Side-chain swaps in a minibinder against DsbA

The starting design is a 66-residue minibinder that sets its first helix, several loops and its fourth strand against the disulfide bond formation protein DsbA from Sphingosinicellaceae. All structures and binding changes here are computed predictions, not observations.

Target: MTTPAQLRIDFVSDVVCPWCVIGLKSLEQALVNLAGEVTADWHFHPFELNPGMAPEGENSAEHIARKYGRPPEAGAAAREQIKAMGEQLGFRFKGGPDAMIWNTHDCHRLLHWAQMAGKAHALKTALFEAHFSRAEPLNDPEVLVAAAAGAGLDAGAAREVLASGRYADEVNAAQNWWRQEQDVHAVPAIIFNGKYAIMGGQPPATFEKVIRRIVAGEV

Starting design: MSESKVKELLEFLAGSLSSDEDYDFGPFKRVKDDLYEVEATNNRGELVRFQAIVKDDLVLSFKRVN

Folding the sequences together gives this model.
């Protein structure tokens, strides 16, 4: 009997990255379409788009204007594209004038812990939904605890991770390695079998083609 | 694949990323075989370079190289 090909997936992303949502959901759909051909082994890695973000966060439109030197309306076409792609993939971006951008360091600490428990994929999804679909504040520890509980992690343990400062050094070391040693400066960065990198929120068909070529040895 | 189609693929890729900087990409150039290169300017005016591997109709790699 033919054994499905093993596919290691290293997913470098940030919780406040909308293209990381598109990348994750597209890749999930591609793996569904390849069911029986491929077994995925997911690994999630931190990348903070805004490591200097203040604890109170920033309005999204104001953040974009400040960070990129552009008026808030300049990204309207991209925003509509992202929302449309999300809808096609079953993910709702709430958006709106009150949308916020948050510091994500604590999210990545919790994701580090979740990876050790085999729940990082579920937690990443829950955090995306809290942030983009429900516009919940990621600087509220109870929002993060609820996301962890929804991902099947123990709420008390999640609270302890957040209160203790645990895994901050591991998150910082991983980020530095991706930025400095692997030259990652934008997300999502998706690495297959430690060798083939696909960047950005690509559509499902793109991931299907890439994965088939990788498992066939054509790359 | 034509160079114009490769440019379309690379422009889609550049528009489907989130980064810690806004990059203003210059023209994409073929270096050899499947290897492409582009220079970009970040929002501080610094020049950076990216390399992409484009095989058939797929962008398989896109990395900063400086």
């Amino acid at each position: 009997m033919t054994t499905p090909a093993q596919l290691r997936i290293d997913f470098v992303s940030d919780v406040v990255c909308p293209w990381c949502v598109i990348g994750l959901k597209s890749l999930e759909q591609a793996l569904v379409n390849l069911a029986g051909e491929v077994t995925a082994d997911w690994h999630f890695h931190p990348f903070e788009l805004n490591p200097g973000m203040a604890p109170e966060g920033e309005n999204s439109a104001e953040h974009i204007a400040r960070k990129y030197g552009r008026p808030p309306e300049a990204g309207a076409a991209a925003r509509e594209q992202i929302k449309a792609m999300g809808e096609q993939l079953g993910f709702r971006f709430k958006g709106g004038p009150d949308a916020m951008i948050w510091n994500t360091h604590d999210c990545h600490r919790l994701l580090h812990w979740a990876q050790m428990a085999g729940k990082a994929h579920a937690l990443k999804t829950a955090l995306f939904e809290a942030h983009f679909s429900r516009a919940e504040p990621l600087n509220d520890p109870e929002v993060l605890v609820a996301a962890a509980a929804g991902a099947g992690l123990d709420a008390g343990a999640a609270r302890e991770v957040l209160a203790s400062g645990r895994y901050a050094d591991e998150v910082n070391a991983a980020q530095n390695w991706w930025r400095q040693e692997q030259d990652v400066h934008a997300v999502p960065a998706i690495i297959f079998n430690g060798k083939y990198a696909i960047m950005g929120g690509q559509p499902p068909a793109t991931f299907e083609k890439v994965i088939r070529r990788i498992v066939a040895g054509e790359v | 694949m034509s160079e114009s189609k490769v440019k379309e693929l690379l422009e889609f890729l550049a528009g489907s990323l989130s980064s810690d900087e806004d990059y203003d990409f210059g023209p994409f150039k073929r270096v050899k075989d499947d290897l492409y290169e582009v220079e970009a300017t970040n929002n501080r005016g610094e020049l950076v370079r990216f390399q992409a591997i484009v095989k058939d109709d797929l962008v398989l790699s896109f990395k900063r190289v400086n």

The binder's Phe12, Leu13, Ser16 and Leu17 lie along target residues Met199 to Pro203, and binder Ser18 pairs its backbone with target Val187. Binder Asp20 and Asp22 form salt bridges with target Arg179 and Arg70, respectively, while binder residues 56 to 58 meet the target helix bearing Lys209 and Arg213. Each step alters the incumbent, the best design so far.

Step 1. Binder loop residue Tyr23 has no lasting target contact, while Asp56, in another loop, forms a salt bridge with target Arg213. What does Y23F/D56L do to the interaction?

Prediction: It tightens it greatly, and this variant becomes the incumbent. Leu56 rests against target Arg213 and Val219, hydrogen bonding to the arginine through its backbone, and Phe23 grazes target His185. Binder Ser19 gains a hydrogen bond to that histidine's backbone, and binder Asp20 now meets target Leu49. Added nonpolar packing may help, but neither swap can be credited alone.

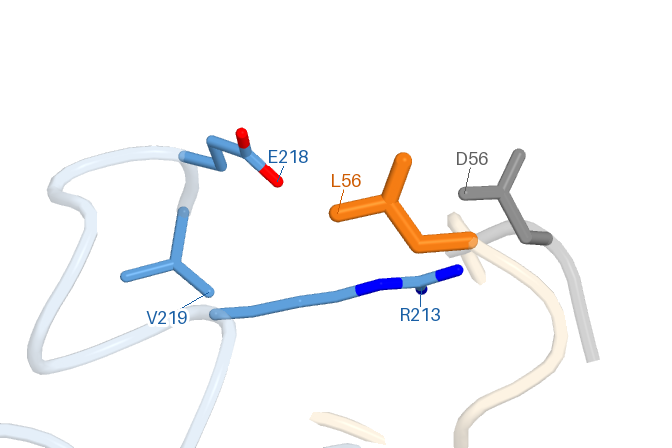
D56L beside target Arg213, Glu218 and Val219, with the old side chain gray, the new one orange and target residues blue. Throughout, dashed lines are the polar contacts of just the one model drawn; some don't hold up in repeat predictions, and the text doesn't count them.

Step 2. Binder loop residue Asn43 brushes target Lys67, and Arg64, on the fourth strand, lies against target His185. Does the N43S/R64W variant lose predicted affinity?

Prediction: Yes, a great deal. The variant cannot be placed reliably on the target, so contacts offer no explanation.

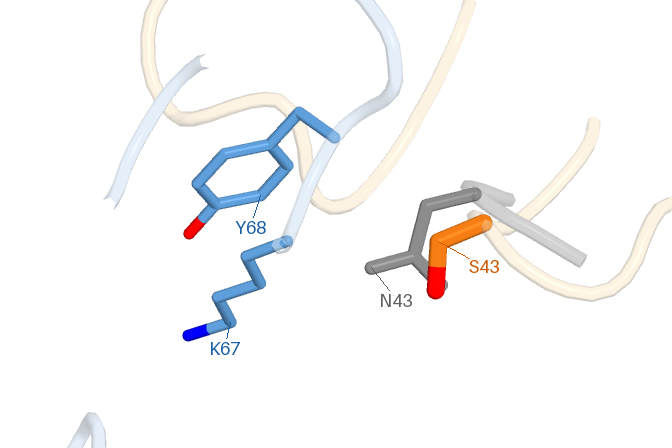
N43S laid onto the incumbent's pose, near target Lys67 and Tyr68.

Step 3. In the loop after the binder's first helix, Ser18 touches target Leu49 and pairs with the Val187 backbone, while Asp20 meets target Phe47, Leu49 and Arg179. Relative to the incumbent, is S18E/D20N modelled as tighter or looser?

Prediction: Far looser, with no dependable placement. Glutamate may crowd the backbone pairing, or neutral asparagine may give up a useful salt bridge.

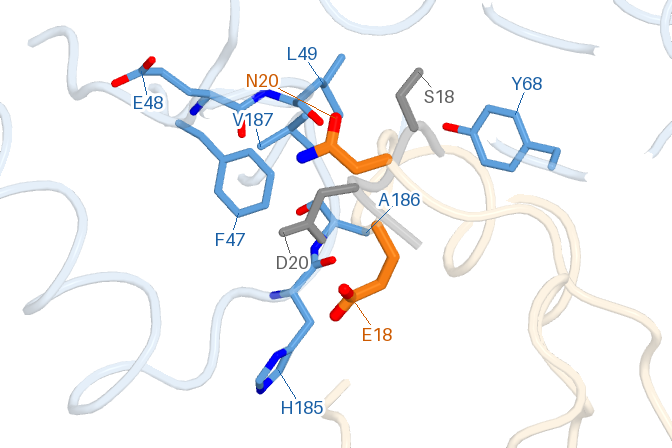
S18E/D20N laid onto the incumbent's pose, near target Phe47, Leu49 and Val187.

Step 4. Phe12, in the binder's first helix, covers target Gln202 and Pro203, and binder Arg64 meets target His185. Would F12Q/R64Y be preferred over the incumbent?

Prediction: No, the incumbent is expected to bind better. Tyr64 still meets the histidine, but Gln12 makes no consistent contact. The binder shifts, losing the hydrogen bonds gained in step 1 and the contact of its Leu58 with target Lys209. Removing an aromatic ring from the proline is a plausible cause, though not an isolated one.

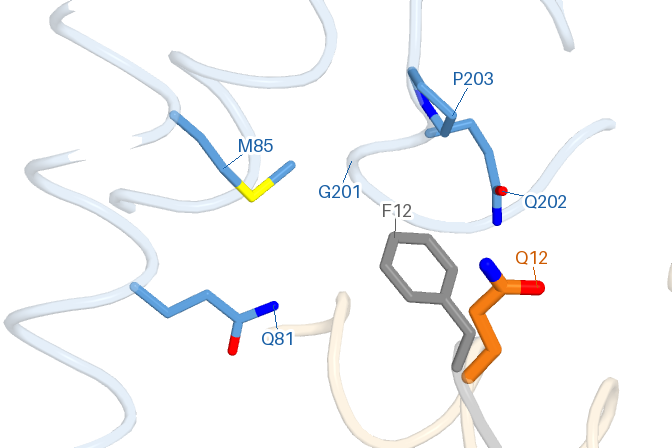
F12Q beside target Met85, Gln202 and Pro203.

Step 5. Binder loop residue Asp22 leans on target Tyr68 and pairs with Arg70, while binder Asn43 just reaches target Lys67. What does D22A/N43D do to the interaction?

Prediction: It loosens it sharply, leaving the binding arrangement uncertain. The contacts do not show which swap is responsible.

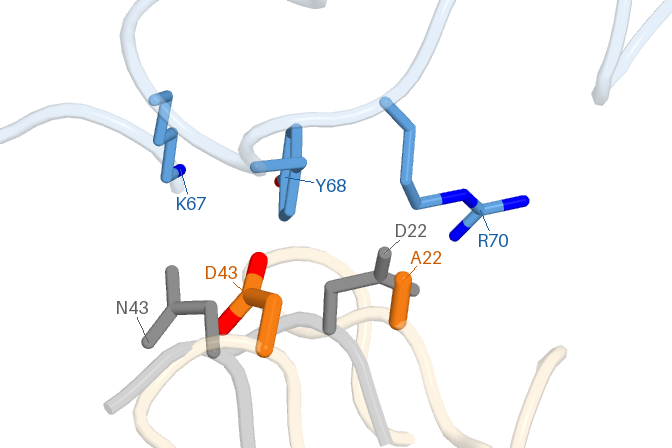
D22A/N43D laid onto the incumbent's pose, near target Lys67, Tyr68 and Arg70.

Step 6. Binder Asp22 contacts target Tyr68 and Arg70, and binder loop residue Asp57 skims target Lys209 and Arg213. Does the D22S/D57L variant lose predicted affinity?

Prediction: Yes, heavily, and no trustworthy complex emerges. Both swaps remove negative charge near basic target residues, but altered loop shape could equally be the cause.

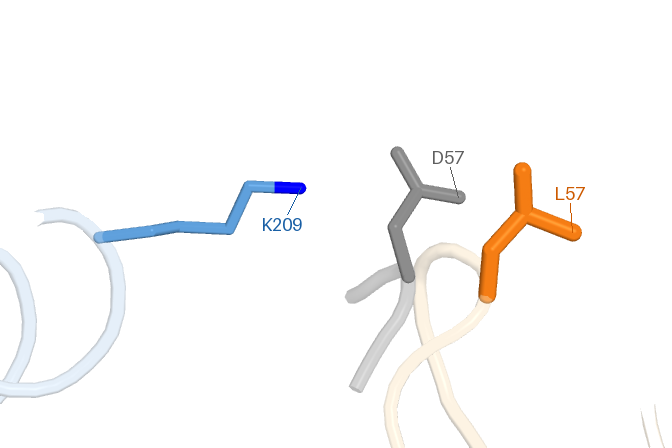
D57L laid onto the incumbent's pose, near target Lys209.

Step 7. The incumbent's Asp22 sits against target Tyr68, salt-bridged to Arg70. Is the D22G variant modelled as a tighter or a looser binder?

Prediction: Far tighter, and it becomes the incumbent. Gly22 only grazes target Lys67 and Tyr68, but binder Asp24 takes over the salt bridge to target Arg70. The binder's Ser19 backbone gains a hydrogen bond to target Lys67, while its Leu56 backbone loses the one to target Arg213. Glycine allows backbone angles that other residues resist, so it may let the loop settle in a way alanine and serine would not.

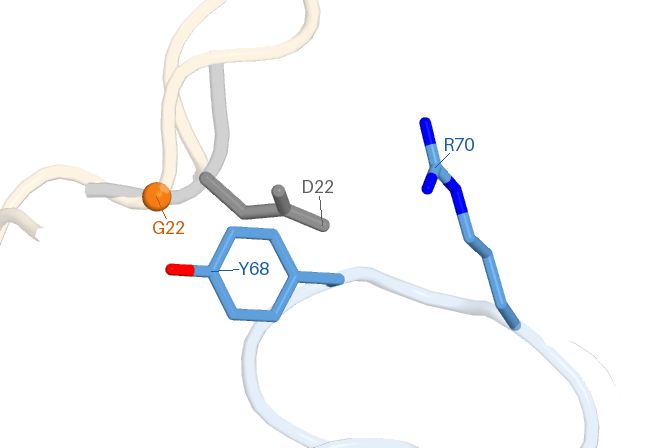
D22G beside target Tyr68 and Arg70.

Step 8. In that same loop, binder Asp20 touches target Leu49 and forms a salt bridge with Arg179. Would D20Q be preferred over the incumbent?

Prediction: No, the incumbent is expected to bind far better. Gln20 makes only glancing contact with target Leu49 and Lys67, and binder Ser19 and Phe23 lose their hydrogen bond and packing, respectively, with target His185. The salt bridge, now missing, probably helps position the whole loop.

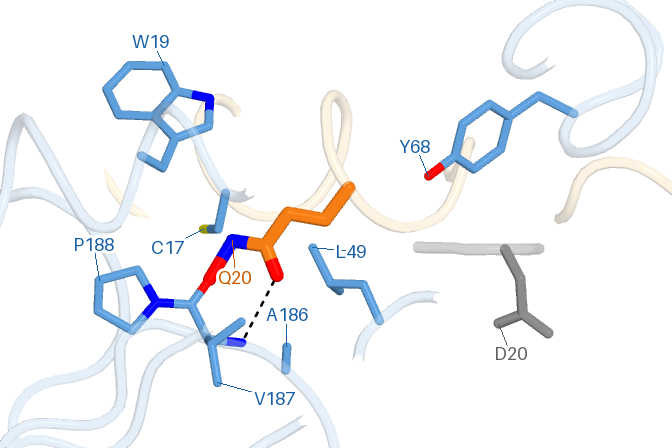
D20Q with the incumbent laid onto the variant's pose, near target Leu49, Tyr68 and Val187.

Step 9. Ser16, ending the binder's first helix, nestles against target Trp19, Gly200 and Gly201, with both its backbone and its hydroxyl hydrogen bonded to the Gly201 backbone. What does S16V do to the interaction?

Prediction: It weakens it greatly, and the binder finds no reliable position. Valine lacks the hydroxyl, and its branched side chain may fit poorly so near the target backbone.

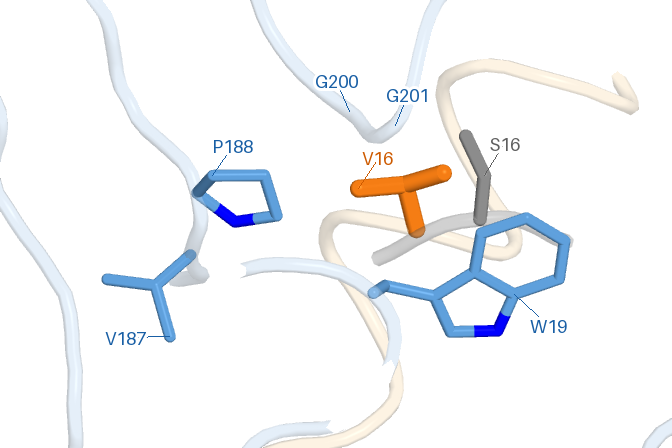
S16V laid onto the incumbent's pose, near target Trp19, Gly200 and Gly201.

Step 10. Binder Leu13, in the first helix, rests on target Met199, and binder Leu56 on target Arg213. Does the L13F/L56M variant lose predicted affinity?

Prediction: Yes, affinity is lost. Both new residues keep those partners, but binder Phe12 no longer touches target Gly201. The larger Phe13 may nudge its neighbor, although Met56 could also contribute.

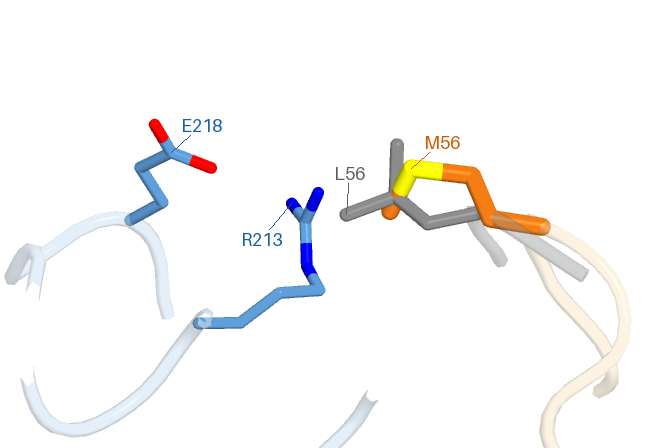
L56M beside target Arg213 and Glu218.

Step 11. Binder Asp20 has both a nonpolar partner, target Leu49, and a charged one, target Arg179. Relative to the incumbent, is D20F modelled as tighter or looser?

Prediction: Much looser, with its placement unresolved. Like glutamine, phenylalanine cannot form the salt bridge, which suggests that charge matters more here than nonpolar surface.

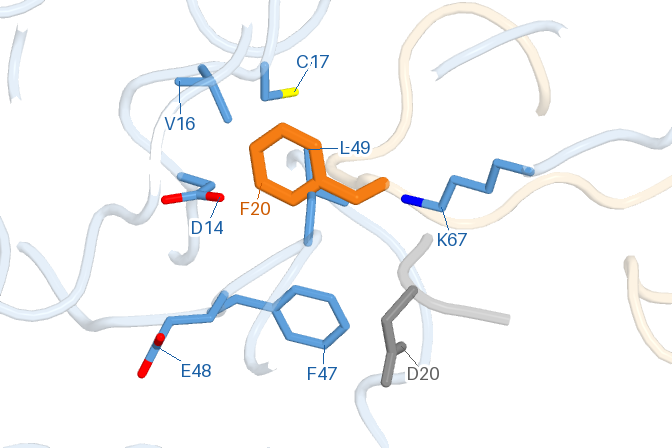
D20F laid onto the incumbent's pose, near target Phe47, Glu48 and Leu49.

Step 12. Binder loop residue Glu21 makes only faint contact with target His185. Would E21N be preferred over the incumbent?

Prediction: No, its computed binding is far worse. Asn21 meets target Ala186 and hydrogen bonds to the Val187 backbone, the backbones of binder Ser18 and Ser19 bond to target Tyr68, and binder Asp20 reaches target Pro18. Meanwhile the binder helix loses backbone hydrogen bonds from Gly15 to target Trp19 and from Ser16 to target Gly201, along with Phe12's contact on that glycine. The loop's new contacts appear to come at the helix's expense.

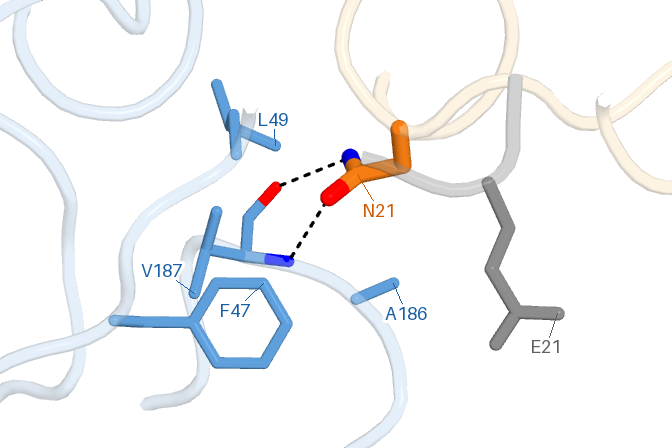
E21N with the incumbent laid onto the variant's pose, near target Ala186 and Val187.

Step 13. Binder loop residue Phe23 lies against target His185 in the incumbent. What does F23L do to the interaction?

Prediction: It loosens it severely. Leu23 only brushes target Tyr68 and His185, suggesting that a flat aromatic ring fits the histidine better than a branched aliphatic chain does.

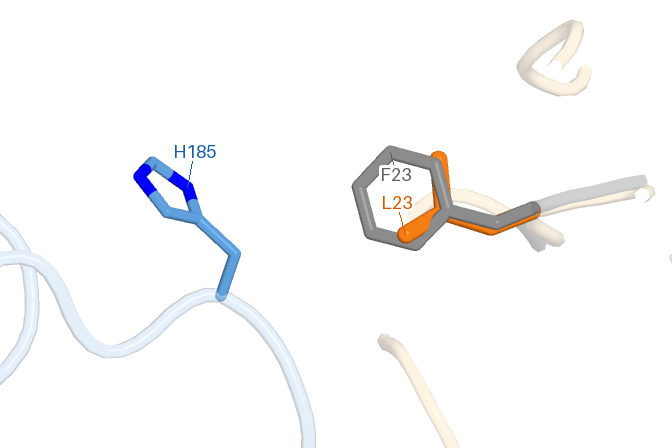
F23L beside target His185.

Step 14. In the binder's loop, Leu17 sits among target Ala186, Met199 and Gly200, and Gly22 skims target Lys67 and Tyr68. Does the L17E/G22Q variant lose predicted affinity?

Prediction: Yes, by a wide margin, and no dependable complex results. Glutamate would bring charge into a nonpolar patch, and glutamine would restrict the loop's backbone. Either could account for the loss.

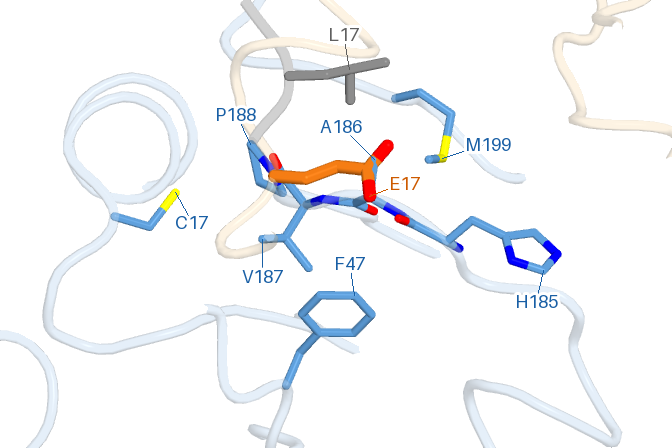
L17E laid onto the incumbent's pose, near target Ala186, Val187 and Met199.

Step 15. Binder Asp20 engages target Leu49 and Arg179, while binder Phe23 meets target His185. Relative to the incumbent, is D20V/F23H modelled as tighter or looser?

Prediction: Far looser, with no settled position. Losing the aspartate's charge would fit the other swaps at position 20, but the share due to the more polar ring at 23 is unknown.

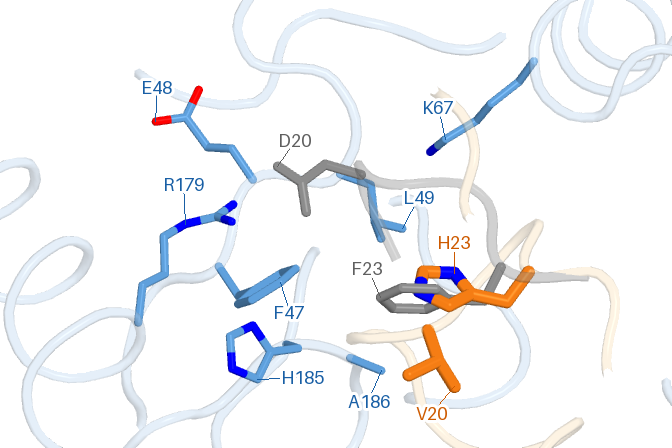
D20V/F23H laid onto the incumbent's pose, near target Leu49, Arg179 and His185.

Step 16. Binder Ser16 tucks against target Trp19 and Gly200 and hydrogen bonds to Gly201. Would S16A be preferred over the incumbent?

Prediction: No, the incumbent is expected to bind far better, and the variant cannot be placed with confidence. Alanine is small, so crowding is unlikely. The missing hydroxyl is the simplest explanation covering both alanine and valine.

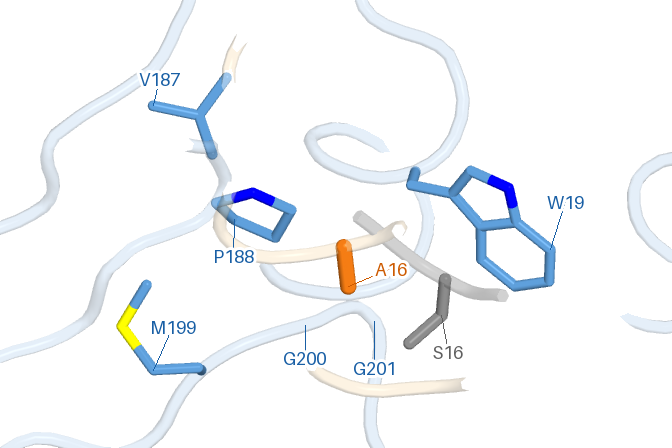
S16A laid onto the incumbent's pose, near target Trp19, Gly200 and Gly201.

Step 17. Binder loop residue Asn43 lightly touches target Lys67. What does N43D do to the interaction?

Prediction: It loosens it. Asp43 still only grazes the lysine and forms no salt bridge despite their opposite charges. The contacts do not explain the loss.

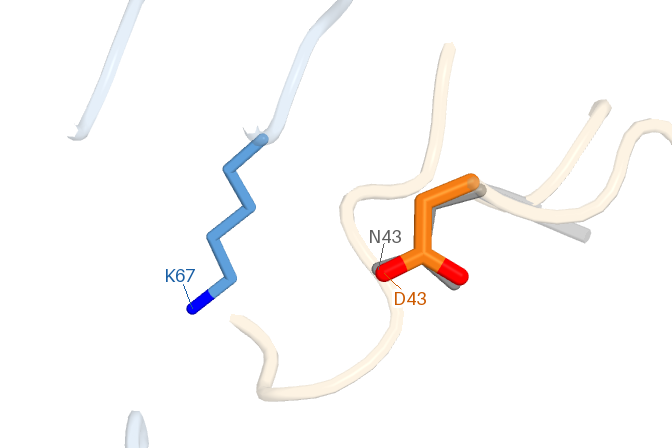
N43D beside target Lys67.

The best design overall is the step 7 variant, D22G/Y23F/D56L. Its interface is modelled with confidence, and it is predicted to bind far better than the start.

Final design: MSESKVKELLEFLAGSLSSDEGFDFGPFKRVKDDLYEVEATNNRGELVRFQAIVKLDLVLSFKRVN

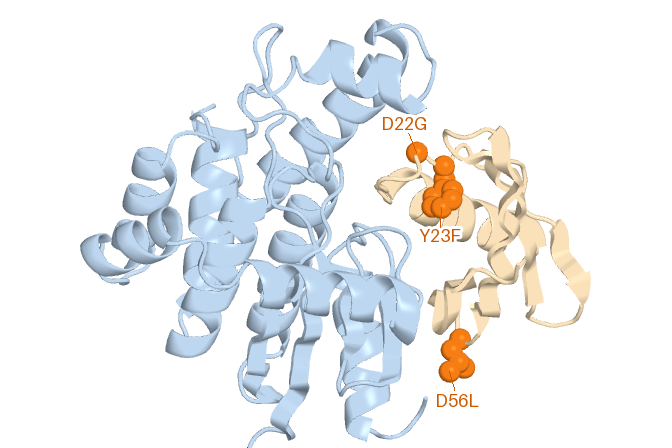
The whole final complex, with the target pale blue, the binder pale orange and the side chains that differ from the start as orange spheres.

The predictions favor a binder that follows the target's loop backbone closely. Binder position 16 calls for serine, whose small hydroxyl reaches target Gly201, and position 20 for a negatively charged aspartate facing target Arg179. Glycine is favored at binder position 22, apparently letting Asp24 reach target Arg70, and phenylalanine at 23, against target His185. Single swaps support each of these choices.

Evidence for the rest comes from paired swaps and is less certain. It favors nonpolar binder side chains, with Phe12 on target Pro203, Leu13 and Leu17 around target Met199, and Leu56 along target Arg213, plus a small Ser18 beside target Val187. The predictions argue against removing the binder's hydroxyl at 16, charge at 20 or ring at 23, against adding an acid at 43 merely because a lysine is near, and against gaining loop contacts, as with asparagine at 21, at the cost of the helix's backbone hydrogen bonds.